# Minibinder mutations against a Planctomycetia dual specificity phosphatase

A leucine on a target helix, approached by both a strand and a helix of the binder, marks this site on the catalytic domain of a dual specificity phosphatase from Planctomycetia. All structures and binding outcomes here are computed predictions, not measurements.

Target sequence: MQEIEVGQLWVGHAMDTRDPHSLFDLGIRAVVDLAYEEPPTPLPRQLIYCRFPILDGAGNDAIVLQLALQTIVDLLRSGHRTLVACSAGMSRSPTLTAFALATFRGETPEAVLQRIAASRALEVKGPLWNEVAALFSKIR

Starting minibinder, 79 residues: RKAGFTIYIFLSRDSDDDDDKDDDLDFLFDYNDDKDEEALKKLFSSLSELIRKSGPEPVIRFEKLKPRGIGIIIQAYRN

That leucine is target L67. The binder's second helix lies against it, while the binder's first strand pairs with the target strand carrying Y49 and R51. Each design is built on the running best, initially the starting sequence.

## Design 1: Y8E+F10E

In the binder's first strand, Y8 lies against target R51 and hydrogen-bonds with it backbone to backbone. F10 makes the same kind of bond with target Y49. The prediction for Y8E+F10E is that binding goes down.

No reliable pose emerges. Glutamate may support strand pairing less well at one or both positions.

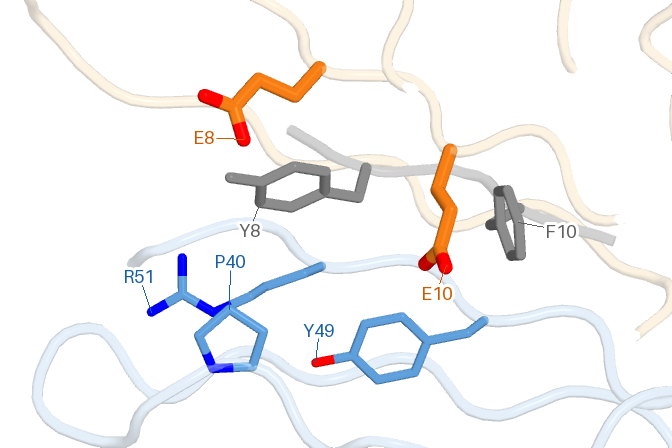
Y8E+F10E overlaid on the earlier pose, with old side chains gray, new ones orange, and target P40, Y49 and R51 blue. Only one of the repeated predictions is pictured each time, with dashes for its possible hydrogen bonds; the discussion ignores those that don't recur across predictions.

## Design 2: F10E+L47N

Binder F10 pairs with target Y49, and binder L47, in the second helix, rests on target L67 and Q70. The predicted direction for binding is downward.

The binder's placement is uncertain. Both mutations replace hydrophobic side chains with polar ones, which are plausibly costly to bury.

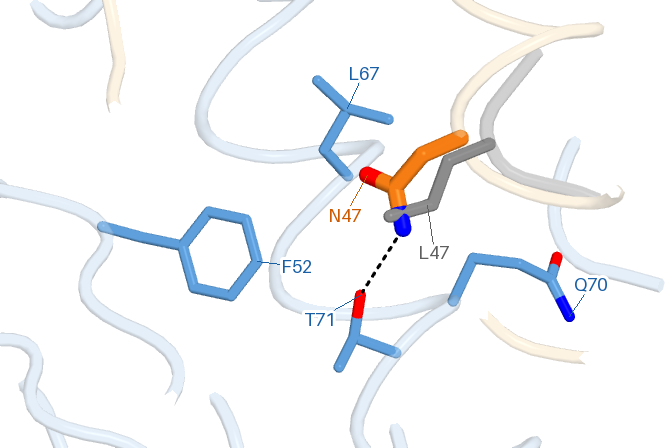
Binder L47N beside target F52, L67, Q70 and T71.

## Design 3: S12K+L47N

Binder S12 ends the first strand against target R45, while binder L47 meets target L67 and Q70. With S12K+L47N, the binder is a weaker predicted hit than the running best.

There is no dependable pose to inspect. Lysine near an arginine could be unfavorable, as could losing the leucine.

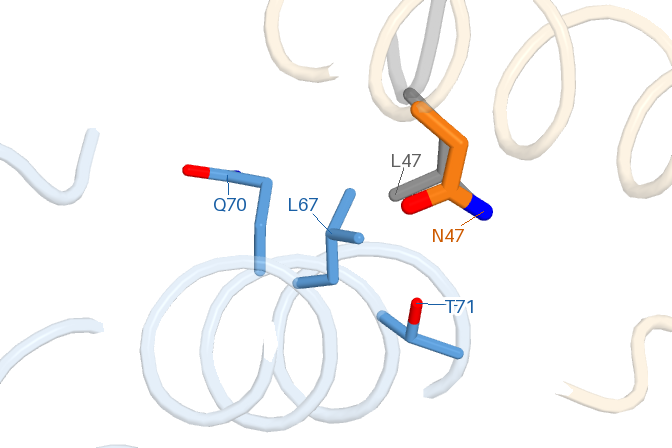
Binder L47N with target L67, Q70 and T71.

## Design 4: A39I+L47N

In the binder's second helix, A39 grazes target S78 and H80, and L47 contacts target L67 and Q70. In silico, this variant's affinity declines relative to the running best.

Its contacts cannot be assigned confidently. Extra bulk at position 39 apparently does not make up for a polar residue at 47.

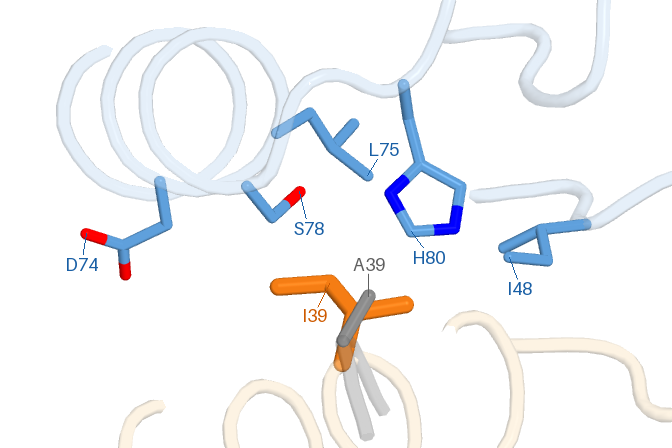
Binder A39I among target I48, D74, L75, S78 and H80.

## Design 5: D36N+R68D

Binder D36, in the second helix, forms a salt bridge with target R29 and a hydrogen bond with target H80. Binder loop residue R68 has no lasting contact. D36N+R68D is predicted to make binding less potent.

The pose is unresolved. Neutralizing D36 rules out its salt bridge, a plausible cause, although R68D may contribute.

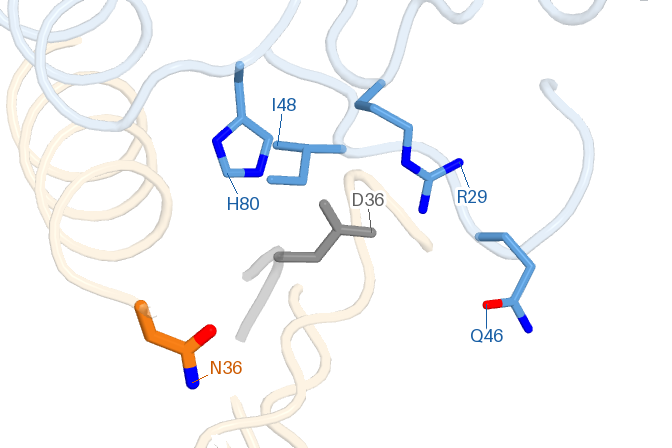
Binder D36N overlaid on the earlier pose, near target R29, Q46, I48 and H80.

## Design 6: Y8F+S12M

Binder Y8 lies along target R51, and binder S12 against target R45. Per the model, Y8F+S12M probably leaves affinity about the same, and it is not kept.

F8 preserves both the backbone bond and the packing with R51, while M12 still touches R45. The tyrosine hydroxyl seems dispensable.

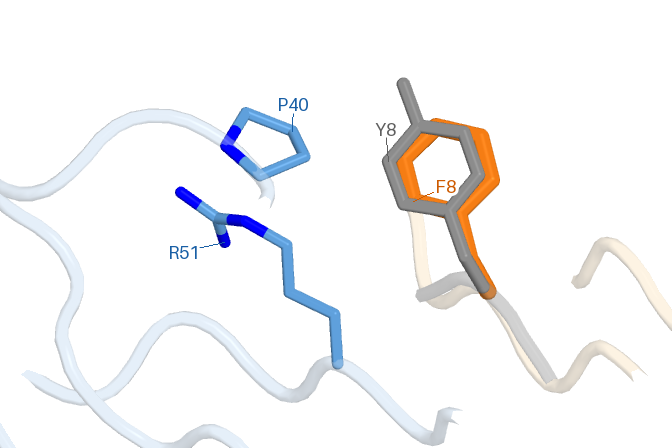
Binder Y8F next to target P40 and R51.

## Design 7: F5Y+K35L

Binder F5, in the first strand, sits against target D61, I63 and V64. Binder K35, in the second helix, leans on target H80. The model's call is that binding is down.

No trustworthy pose results. A hydroxyl may fit poorly in the largely hydrophobic patch around F5, but the lysine's removal could also matter.

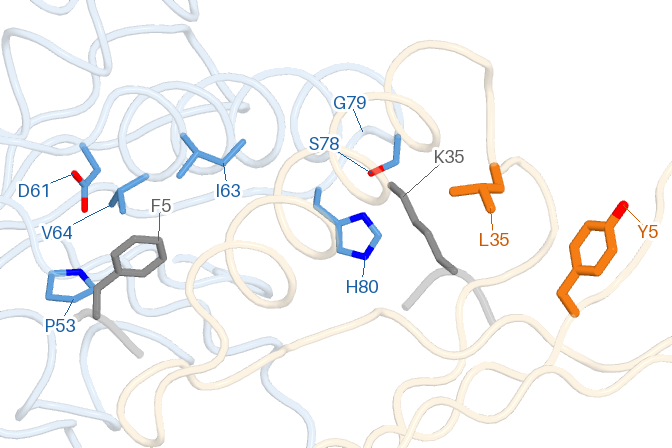
F5Y+K35L overlaid on the earlier pose, with target D61, I63, V64 and H80.

## Design 8: L47N+R68L

Binder L47 covers target L67 and Q70, whereas binder R68 has no regular partner on the target. Computed binding moves downward, leaving the starting sequence as the running best.

The pose is again uncertain. L47N has now fared poorly with different companions, suggesting that this position needs a hydrophobic side chain.

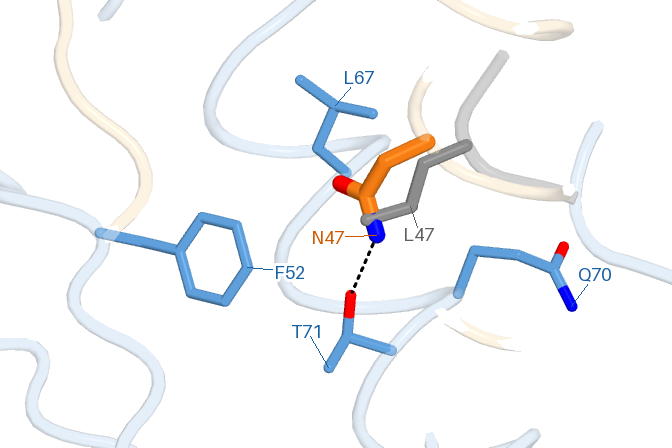
Binder L47N facing target F52, L67, Q70 and T71.

## Design 9: I9L+P56F

Binder I9, in the first strand, touches target C50. Binder P56, in the second strand, makes no consistent contact. I9L+P56F gives a far stronger predicted hit and becomes the running best.

L9 stays against C50, and F56 now reaches target I63. Binder F5 trades target D61 for L67. In the binder's loop, D14 gains a hydrogen bond to target Q46, while R13 approaches the like-charged target R29. Better coverage of the hydrophobic helix face may explain the gain, though neither mutation is tested alone.

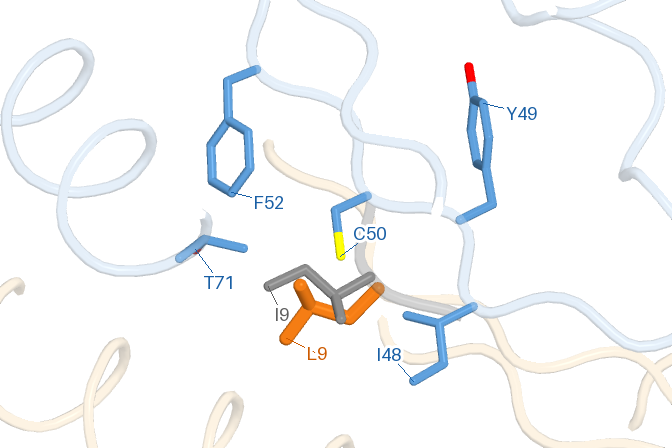
Binder I9L with target I48, Y49, C50, F52 and T71.

## Design 10: L50T+S54D

In the binder's second helix, L50 touches target Q66, L67 and Q70, and S54 touches target I63. In silico, affinity is on par with the running best, which stays unchanged.

T50 retains L67 and hydrogen-bonds to Q70, while D54 remains against I63. Binder S12 and S46 gain hydrogen bonds, and D14 loses its bond to target Q46. The new polar contacts may offset reduced packing.

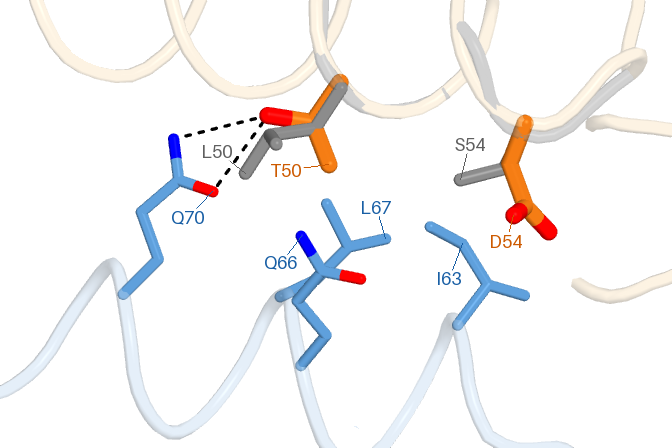
L50T+S54D along target I63, Q66, L67 and Q70.

## Design 11: F5L+S12T

Binder F5 now covers target I63, V64 and L67, and binder S12 pairs with the backbone of target Q46. F5L+S12T is expected to make the binder far less potent at binding.

L5 only brushes target D61, and T12 lies against target Y49. Binder L40 replaces L11 against target I48, and binder D14 loses its salt bridge to target R45. Together these suggest a displaced strand, which either mutation could cause.

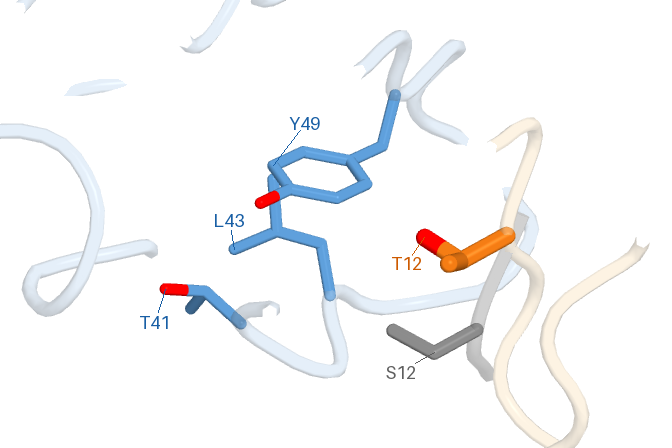
Binder S12T near target T41, L43 and Y49, with the old binder overlaid on the new pose.

## Design 12: S12E+R13G

Binder S12 shares a backbone hydrogen bond with target Q46, and its loop neighbor R13 sits near target R29. Per the model, S12E+R13G probably lowers affinity sharply.

E12 touches target P44, and G13 has no stable contact. Binder L11 leaves target I48, and binder D14 leaves target Q46. Any relief of charge repulsion seems outweighed by disturbance at the strand's end, perhaps from glutamate's fit or glycine's flexibility.

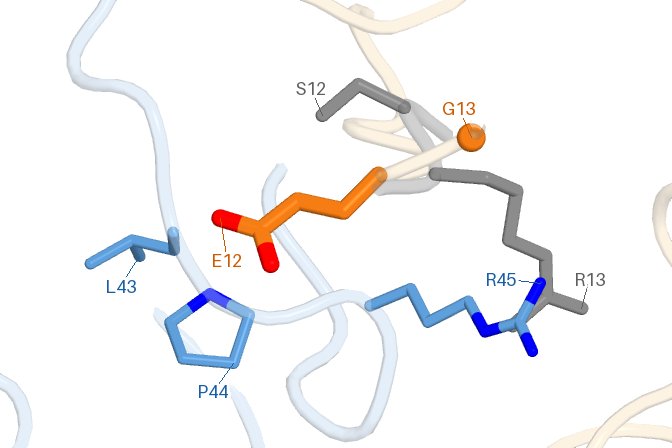
S12E+R13G near target L43, P44 and R45, with the old binder overlaid on the new pose.

## Design 13: Y8E+S46T

Binder Y8 pairs with and rests on target R51, while S46, in the binder's second helix, just reaches target D74. The predicted call is that binding is up, and both mutations join the running best.

E8 keeps the backbone bond and packing and adds a salt bridge to R51. T46 only skims target Q70 and D74. Binder R13 moves away from target R29, and binder D14 and L47 lose a hydrogen bond to target Q46 and packing with Q70, respectively. The new charge pair is a likely contributor, though it is not isolated. In hindsight, F10E looks the likelier liability in design 1.

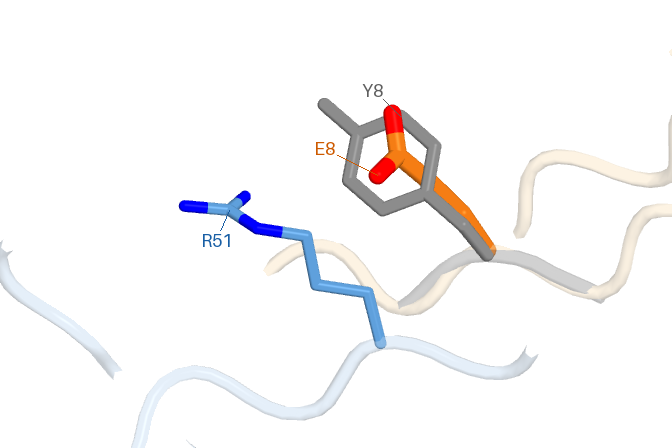
Binder Y8E beside target R51.

## Design 14: F10E+L47N

In the running best, binder F10 rests on target L43 and Y49, and binder L47 on target F52 and L67. Predicted binding heads steeply downward.

E10 keeps the backbone bond and packing with Y49 but loses L43. N47 retains L67 and hydrogen-bonds to target T71 but loses F52. The salt bridge from binder E8 also disappears. The added hydrogen bond appears a poor substitute for hydrophobic burial.

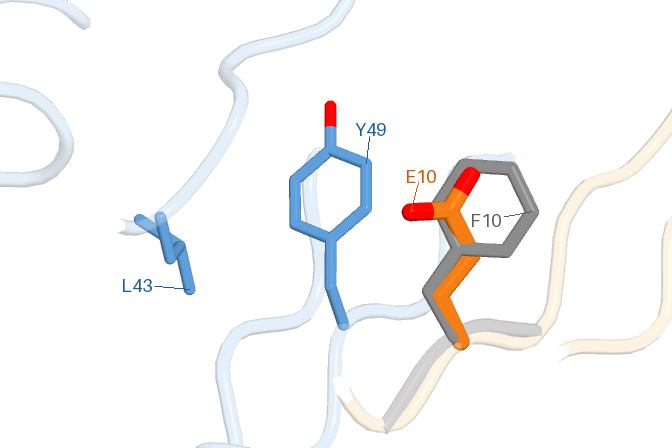
Binder F10E with target L43 and Y49.

## Design 15: F10E+P67G

Binder F10 contacts target L43 and Y49, while binder loop residue P67 has no persistent contact. This variant is a far weaker predicted hit than the running best.

E10 again holds Y49 without L43, G67 remains unengaged, and binder R78 loses its salt bridge to target D61. This adds to the case for keeping the aromatic ring, although glycine could also loosen the loop.

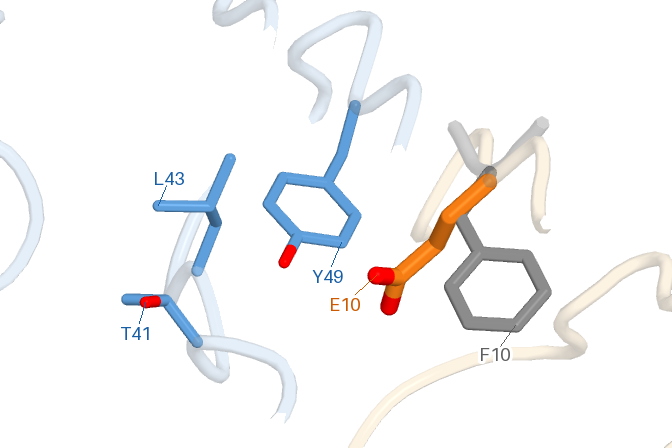
Binder F10E near target T41, L43 and Y49.

## Design 16: A39I+L47N

Binder A39 lightly touches target I48, S78 and H80, and binder L47 sits against target F52 and L67. In silico, affinity falls far below that of the running best.

I39 settles against target D74, S78 and H80, but N47 keeps only L67. Binder L43 loses target L75, and the salt bridges from binder E8 and R78 vanish. Added packing at the edge apparently cannot rescue a weakened center.

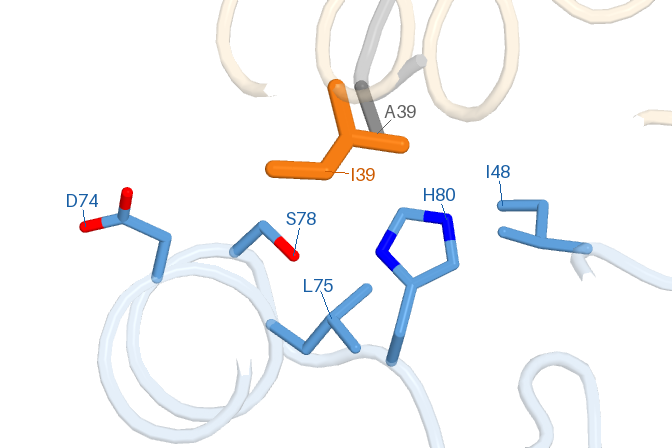
Binder A39I with target I48, D74, L75, S78 and H80.

## The overall best: Y8E+I9L+S46T+P56F

Design 13 is the overall best, with a confidently modelled interface and far better predicted binding than the start.

Final sequence: RKAGFTIELFLSRDSDDDDDKDDDLDFLFDYNDDKDEEALKKLFSTLSELIRKSGFEPVIRFEKLKPRGIGIIIQAYRN

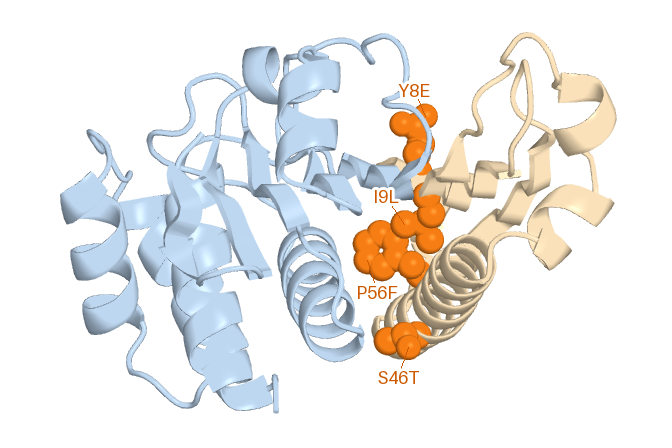
The final complex, with the target pale blue, the binder pale orange and the side chains of Y8E+I9L+S46T+P56F as orange spheres.

## What this target wants

The predictions favor a binder strand whose positions 8, 10 and 12 pair with the backbones of target R51, Y49 and Q46. Glutamate suits position 8, phenylalanine 10 and serine 12, with binder L9 and L11 against target C50 and I48.

They also favor hydrophobic cover around target F52, I63 and L67, supplied by binder F5, I7, L47, I51 and F56, with binder L43 on target T71 and L75. Binder positions 50 and 54 tolerate polar side chains. Salt bridges from binder D36 to target R29 and from binder R78 to target D61 flank this core.

The predictions argue against asparagine at binder position 47 and glutamate at 10. More tentatively, they disfavor replacing F5, neutralizing D36 or changing S12 and R13 together. Every mutation is tested as part of a pair, so these single-position preferences remain inferences.